Mutations in a minibinder against a calponin-homology domain-containing protein

The target is a calponin-homology (CH) domain-containing protein from Euteleostomi.

Target sequence: MIYTDWANHYLAKSGCPRLIKDLTQDIADGVLLAEIIQIIANEKVEDINSCPRSQSQMIENVDACLSFLEARGVNVQGLSSEEIWNGNLKTILGLFFNLSRYKQQQQQQQQYYQSLLELQQQVTHQATGAATTSHHKTQDMQSRSSIQ

Starting binder sequence: DDKKEKKDEKTDEYKEIIELLLKFAKYLLKDLEEAIEELKKAGGEDEEEVEELIEEIREILDDLYELAEEIIELIQEMAEQ

Here is the predicted structure of the unmutated complex.
């Protein structure tokens, strides 16, 4: 099943003892899904019940995952937590496609931000002095994140 | 006929999933083209940037390969029903 290996790559890399054997069954309670999202986003997903015992608790977990993703600009339109809990393949594939795109965007954003920092430093040095403009890319690291 | 209607519904489900996976492949092909253009611009001077772009391209190709395998499997399943 597509996305099974993709998700297990991150679960294994993080040291998670649980891996996906059946994508639609194993994410239905929202617990493993939340773990995958936390690894991808490097951020905790709040309000997850780690031991859900009812359908409503499982659906609440999936809702929390979808809300977390929506707050970060991931497209969750048409993704029903009830359909995910039910193992609807089309909905689950859409979820994982959007999640994989989010991960790729996170990587591209880091690269873009690094490039922007280099340009920002170049502009600053040109405004203050010309003699030092040529060698900025070697130092500036990813220490500055959000502004430009 | 009930039997024919259920087979037609099953076939429609396969076609919908195949169409979705083909849409995913179109997005990944666009991402691949963009990553290749960025690699060409990098020029080889920044080894770290080149390495990151190569890894991104490898991940996209792996995803495309897995999509193709899934689509083929669904077509075979649809043909066998």
């Amino acid at each position: 099943m597509i996305y099974t290996d993709w998700a297990n790559h991150y679960l294994a890399k993080s040291g998670c003892p649980r891996l996906i054997k059946d994508l639609t069954q194993d994410i239905a309670d929202g617990v493993l899904l939340a773990e995958i999202i936390q690894i991808i986003a490097n951020e905790k997903v709040e309000d997850i019940n780690s031991c859900p015992r009812s359908q409503s608790q499982m659906i609440e977990n999936v809702d929390a995952c979808l809300s977390f993703l929506e707050a970060r600009g991931v497209n969750v339109q048409g993704l029903s937590s009830e359909e995910i809990w039910n193992g609807n393949l089309k909905t689950i594939l859409g979820l994982f496609f959007n999640l994989s795109r989010y991960k790729q965007q996170q990587q591209q954003q880091q690269q873009y931000y690094q490039s922007l920092l280099e340009l920002q430093q170049q502009v600053t040095h040109q405004a203050t002095g010309a003699a030092t403009t040529s060698h900025h890319k070697t130092q500036d690291m990813q220490s500055r994140s959000s502004i430009q | 006929d009930d039997k024919k209607e259920k087979k037609d519904e099953k076939t429609d489900e396969y076609k919908e999933i195949i169409e979705l996976l083909l849409k995913f492949a179109k997005y990944l092909l666009k991402d691949l083209e963009e990553a290749i253009e960025e690699l060409k611009k990098a020029g080889g001077e920044d080894e770290e940037e080149v390495e990151e772009l190569i890894e991104e391209i490898r991940e996209i190709l792996d995803d495309l390969y897995e999509l193709a395998e899934e689509i083929i499997e669904l077509i075979q399943e649809m043909a066998e029903q």

All structures, and all verdicts on whether a mutation helps, harms or leaves binding unchanged, are computed rather than measured.

The starting design serves as the reference. Candidate 1 mutates binder aspartate 46 to glutamate, at a loop position with no lasting target contact. It ranks worse, and no reliable complex is predicted. The contacts do not explain why a slightly longer acidic side chain matters here.

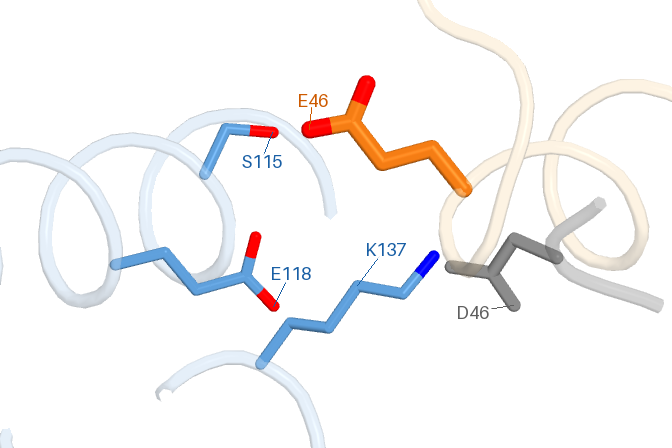
Aspartate 46 to glutamate, overlaid on the reference pose near target Ser115, Glu118 and Lys137, with the old side chain gray, the new one orange and target residues blue. Only one of the repeated predictions is pictured each time, with dashes for its possible hydrogen bonds; only those that persist from model to model count as bonds in the text.

Candidate 2 changes isoleucine 17 to glutamine. Ile17, in the binder's first helix, rests against target Lys90 and Leu93. The mutation is predicted to weaken binding, and the binder's placement becomes uncertain. A polar amide is probably a poor partner for leucine and the hydrocarbon stem of lysine.

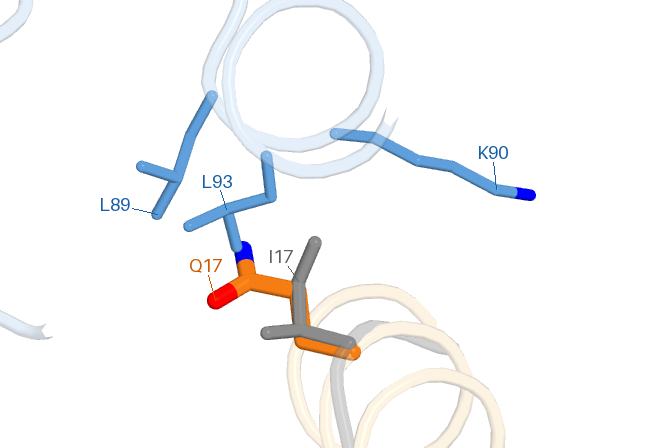
Isoleucine 17 to glutamine, overlaid on the reference pose beside target Leu89, Lys90 and Leu93.

One helical turn along, binder Leu20 also touches target Lys90 and Leu93. Candidate 3, leucine 20 to arginine, ranks worse and yields no dependable binding mode. Arginine likely brings unwelcome positive charge close to Lys90 while giving up a compact nonpolar contact.

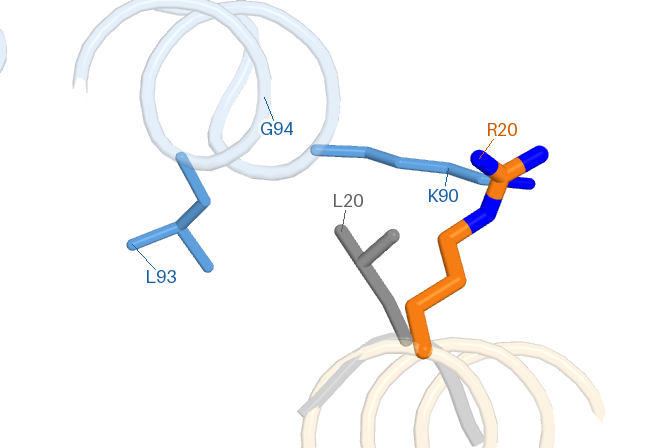
Leucine 20 to arginine, overlaid on the reference pose beside target Lys90, Leu93 and Gly94.

Candidate 4 mutates aspartate 31 to asparagine. This first-helix residue forms a salt bridge with target Arg101 and a hydrogen bond to target Gln104. Predicted binding weakens, with no trustworthy model of the complex. Asparagine has nearly the same shape and can still hydrogen bond, so the missing negative charge is the likely cause.

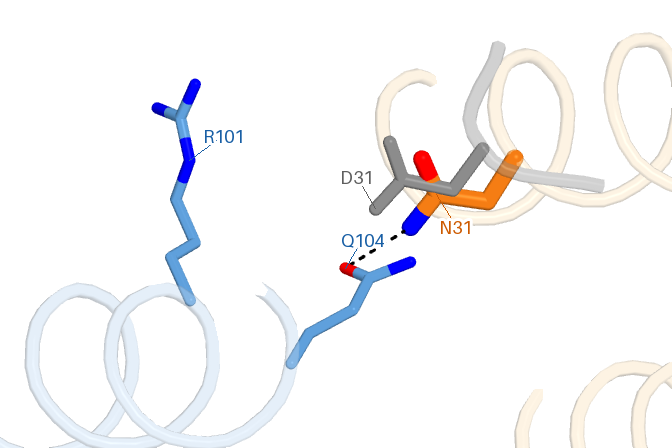
Aspartate 31 to asparagine, with target Arg101 and Gln104.

In candidate 5, the mutation is phenylalanine 24 to methionine, where the binder's first helix meets target Leu93 and Phe97. The candidate ranks below the reference and has no well-defined docking. Methionine is hydrophobic, but its flexible chain may not replace the broad face of an aromatic ring.

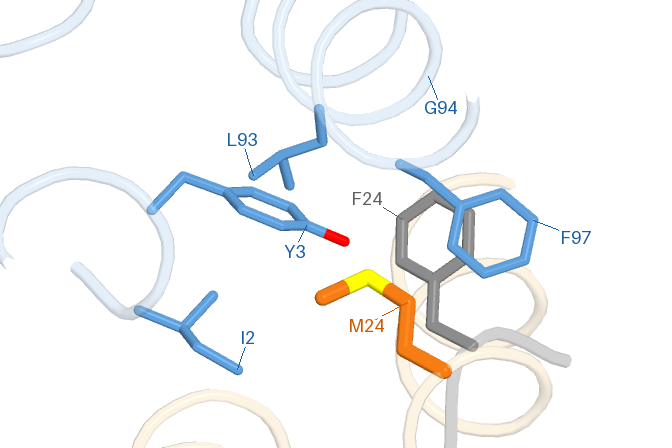
Phenylalanine 24 to methionine, with target Ile2, Tyr3, Leu93, Gly94 and Phe97.

Candidate 6 changes glutamate 70 to methionine. Glu70, in the binder's second helix, only grazes target Met1 and Ile2. The ranking is essentially unchanged, so the reference stays. Met70 lies against target Met1, Ile2 and Leu93, but the binder shifts and its Ile17 loses contact with target Lys90. The gain and the loss may cancel.

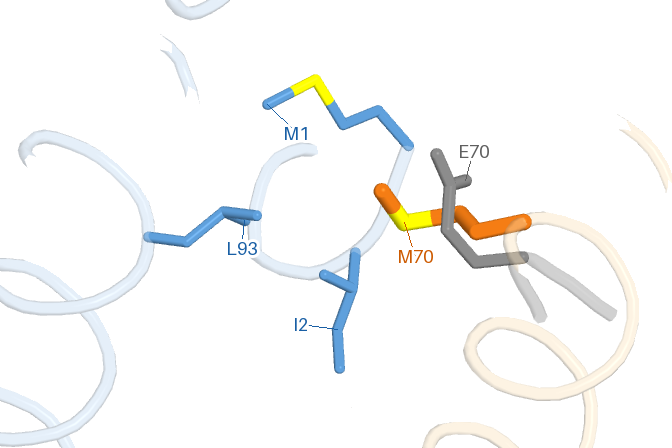
Glutamate 70 to methionine, with target Met1, Ile2 and Leu93.

Candidate 7 replaces the binder side chain next to target Lys90 and Leu93 by mutating leucine 20 to aspartate. It is predicted to weaken binding, leaving the complex unresolved. Although aspartate could in principle pair with lysine, it fails as arginine does, suggesting that this site needs nonpolar surface rather than either charge.

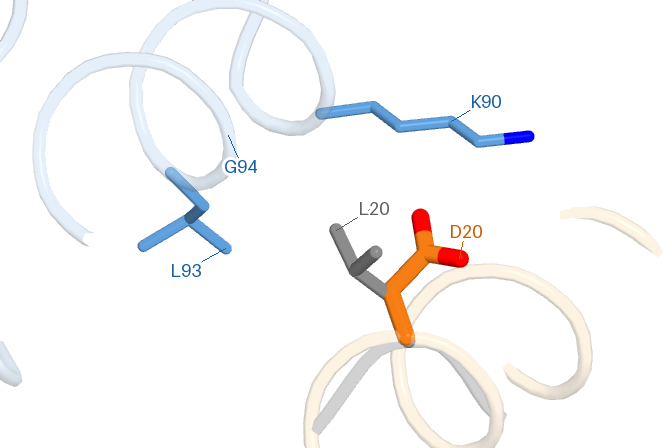
Leucine 20 to aspartate, overlaid on the reference pose beside target Lys90, Leu93 and Gly94.

Binder Leu67, in the second helix, contacts Ile2 near the target's N terminus. Candidate 8 mutates leucine 67 to alanine and ranks worse. No credible arrangement of the two chains emerges, plausibly because a methyl group is too short to cover Ile2.

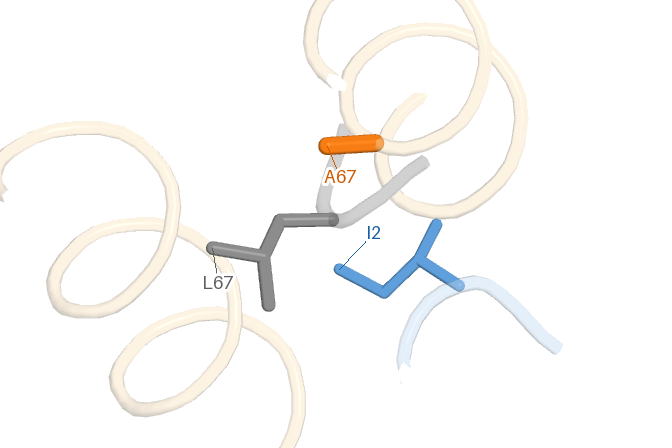
Leucine 67 to alanine, with target Ile2.

Candidate 9, phenylalanine 24 to leucine, substitutes the binder ring that lies against target Leu93 and Phe97. Binding is predicted to weaken, and the docking is again uncertain. Together with the methionine result, this suggests that hydrophobicity is insufficient here without the size or flatness of a ring.

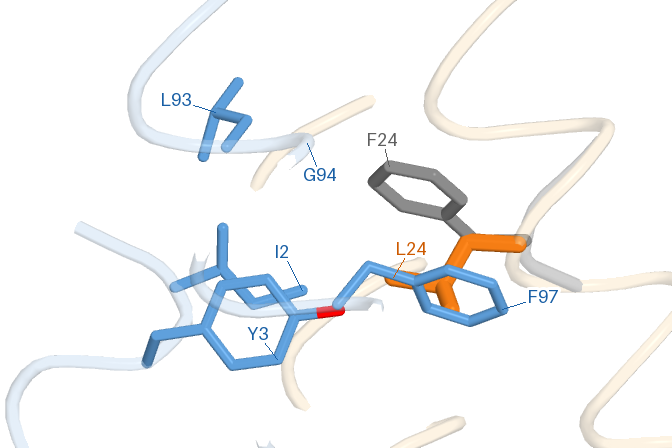
Phenylalanine 24 to leucine, overlaid on the reference pose among target Ile2, Tyr3, Leu93, Gly94 and Phe97.

Candidate 10 alters the same contact with target Leu93 and Phe97, mutating phenylalanine 24 to tryptophan. It ranks level with the reference and is not carried forward. Trp24 keeps target Phe97 and exchanges Leu93 for Tyr3, Phe96 and Ser100. As the binder moves, its Leu21 meets target Tyr3 and its Asp63 meets target Ile2. However, binder Ile17 leaves target Lys90, and binder Glu49 approaches the similarly charged target Glu118. A larger aromatic seems acceptable, but the rearrangement brings no net benefit.

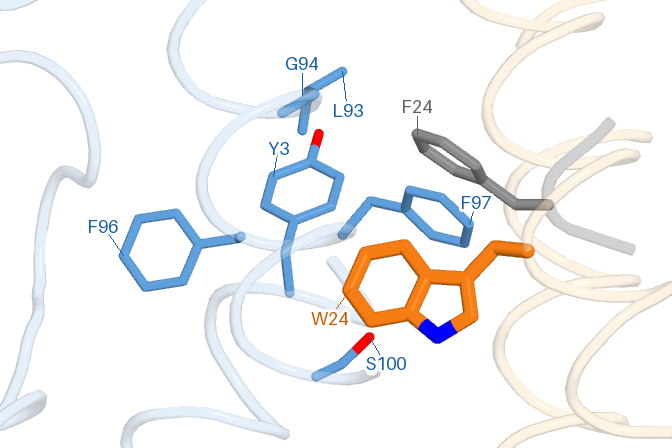
Phenylalanine 24 to tryptophan, with target Tyr3, Leu93, Gly94, Phe96, Phe97 and Ser100.

In candidate 11, isoleucine 17 to threonine changes a binder residue touching target Lys90 and Leu93. The result ranks worse, and the binder cannot be placed with confidence. Threonine retains isoleucine's branching but is smaller and polar, so, as with glutamine, reduced hydrophobic contact is the probable cost.

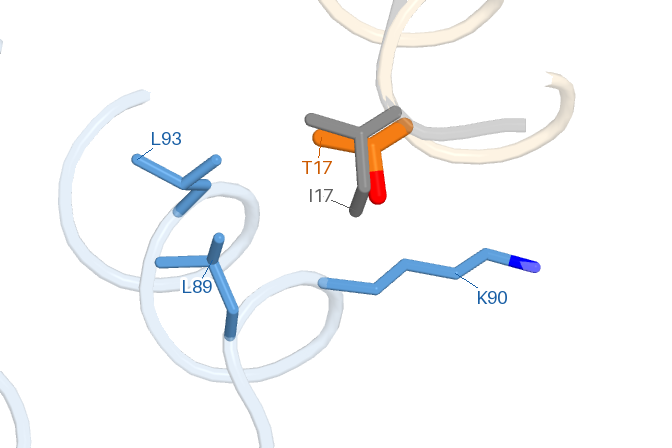
Isoleucine 17 to threonine, with target Leu89, Lys90 and Leu93.

Candidate 12 mutates leucine 20 to valine, also opposite target Lys90 and Leu93. It is predicted to weaken binding and gives no convincing complex. Valine is nonpolar but shorter and less favorable in helices. The substitutions at this position together suggest a need for both leucine's reach and its hydrophobicity.

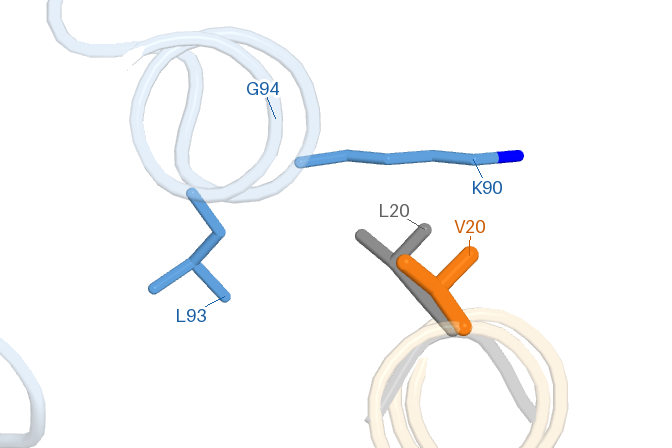
Leucine 20 to valine, overlaid on the reference pose beside target Lys90, Leu93 and Gly94.

Candidate 13 changes glutamate 56 to asparagine. Glu56, in the binder's second helix, hydrogen bonds to target Gln108. The candidate ranks far better and becomes the reference. Asn56 keeps the hydrogen bond and also nestles against Gln108. On the first helix, binder Phe24 gains contact with target Gly94 and binder Leu28 with target Phe97, while binder Tyr27 loses target Arg101. A shorter, neutral amide may suit this glutamine-rich stretch of target helix and let the binder settle more snugly.

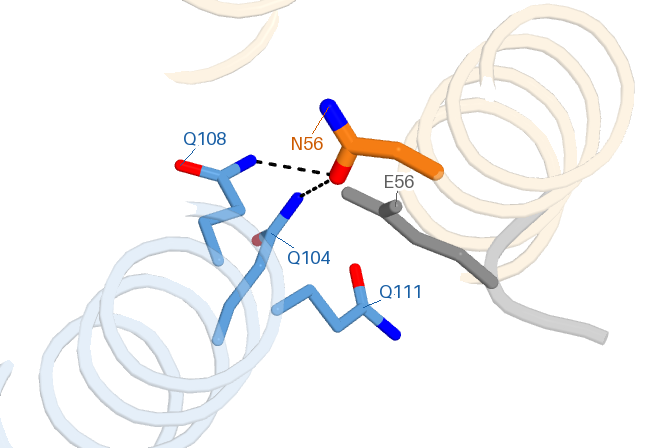
Glutamate 56 to asparagine, with target Gln104, Gln108 and Gln111.

Candidate 14 adds the mutation glutamate 52 to asparagine, one turn earlier in that binder helix, where Glu52 only brushes target Gln111 and Ser115. This is predicted to strengthen binding, and the candidate, carrying both Asn52 and Asn56, becomes the reference. Asn52 sits firmly against Gln111. A compact amide probably fits beside glutamine more readily than a long, charged side chain.

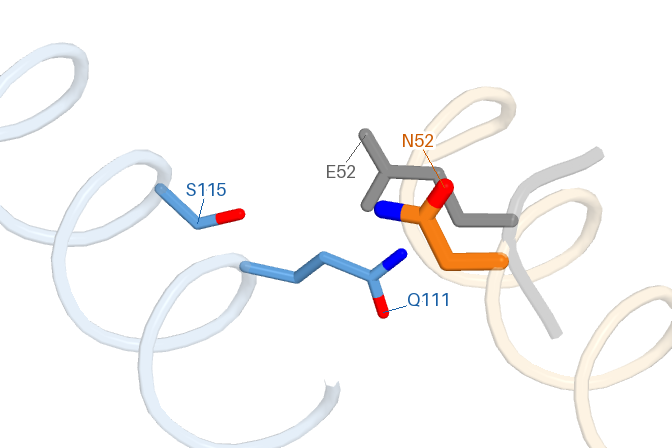
Glutamate 52 to asparagine, with target Gln111 and Ser115.

Binder Ile60, in the second helix, makes only marginal contact with target Gln104. Candidate 15, isoleucine 60 to leucine, ranks far worse, with no reliable docking. So light a contact does not account for the loss, though altered branching might disturb packing between the binder's own helices.

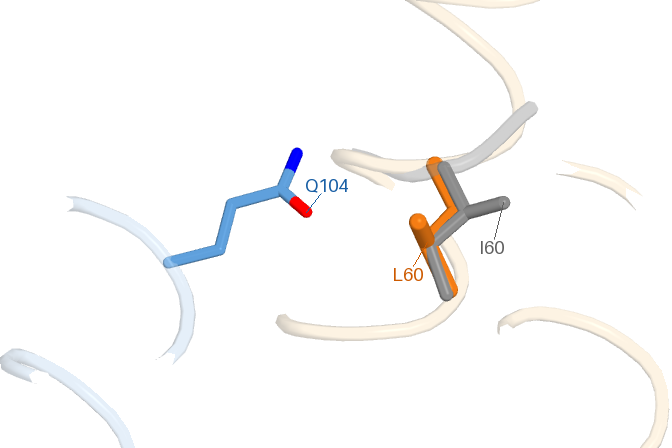
Isoleucine 60 to leucine, overlaid on the reference pose beside target Gln104.

Candidate 16 mutates glutamate 48 to serine. Glu48, in the binder's second helix, lies near target Glu118, which has the same charge. The mutation is predicted to weaken binding greatly, and the binding mode becomes uncertain. Removing a repulsion would be expected to help, so the contacts offer no explanation. Serine's lower helix propensity is one possibility.

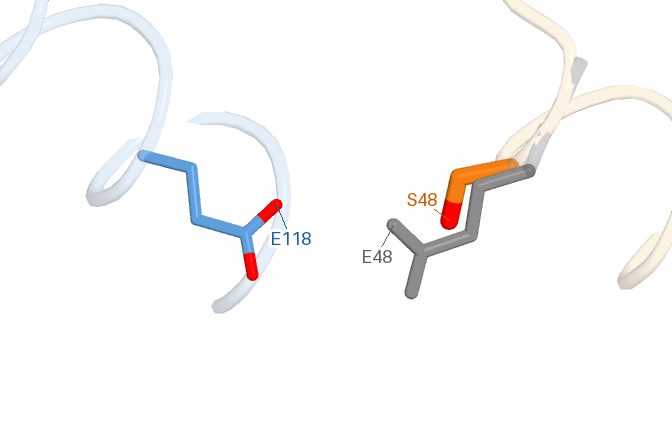
Glutamate 48 to serine, overlaid on the reference pose beside target Glu118.

Candidate 17 changes lysine 3 to proline at the start of the binder's first helix, which has no persistent target contact at this position. It ranks about the same, and the reference is retained. Pro3 likewise stays clear of the target, and proline is often tolerated in a helix's first turn.

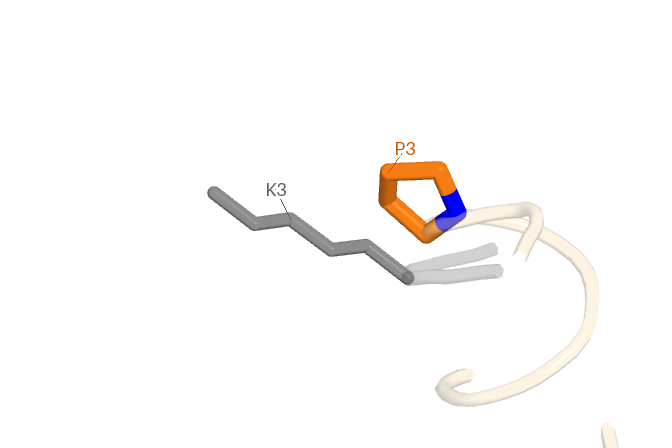
Lysine 3 to proline, with no target residue near enough to be drawn.

In candidate 18, the mutation is leucine 28 to glutamine, at a first-helix position that touches target Phe97. It ranks worse than the reference. Gln28 still contacts Phe97, so the difference probably lies in the quality of that contact, with a polar amide covering the ring less favorably than leucine.

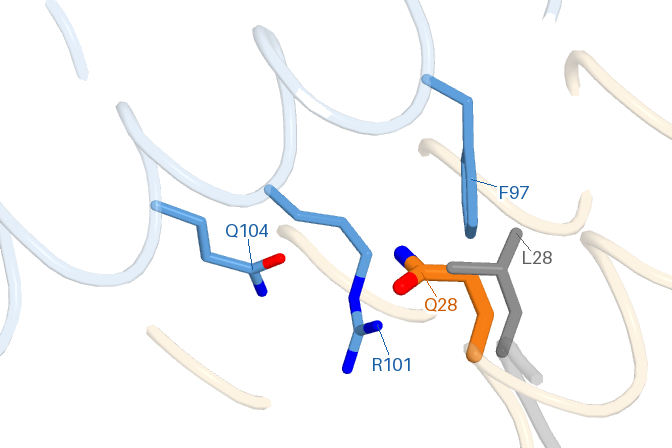
Leucine 28 to glutamine, with target Phe97, Arg101 and Gln104.

The best design overall is candidate 14, which combines glutamate 56 to asparagine with glutamate 52 to asparagine. It ranks far better than the starting design, and its interface is predicted with confidence.

Final binder sequence: DDKKEKKDEKTDEYKEIIELLLKFAKYLLKDLEEAIEELKKAGGEDEEEVENLIENIREILDDLYELAEEIIELIQEMAEQ

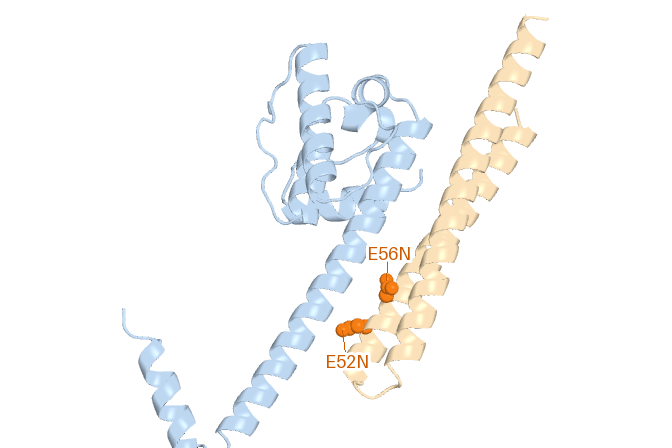
The final complex, with the target pale blue, the binder pale orange and the side chains that differ from the start as orange spheres.

The predictions favor a binder that covers target Lys90, Leu93 and Phe97 with hydrophobic side chains: isoleucine at 17, leucine at 20 and 28, and an aromatic at 24, supported by Tyr27. Acidic binder residues flank this patch, with Glu16 pairing with target Lys90 and Asp31 with target Arg101. On the second helix, short neutral amides at 52 and 56 are favored opposite target Gln111 and Gln108. In the final model, binder Asp63 hydrogen bonds to target Gln104, while binder Leu67 and Glu70 touch target Ile2, with Glu70 also hydrogen bonding to its backbone.

The predictions disfavor polar or smaller replacements in the binder's hydrophobic patch, trimming Leu67 to alanine and neutralizing Asp31. They also favor keeping binder Asp46, Glu48 and Ile60, whose tested replacements rank worse even though these residues show little favorable contact with the target.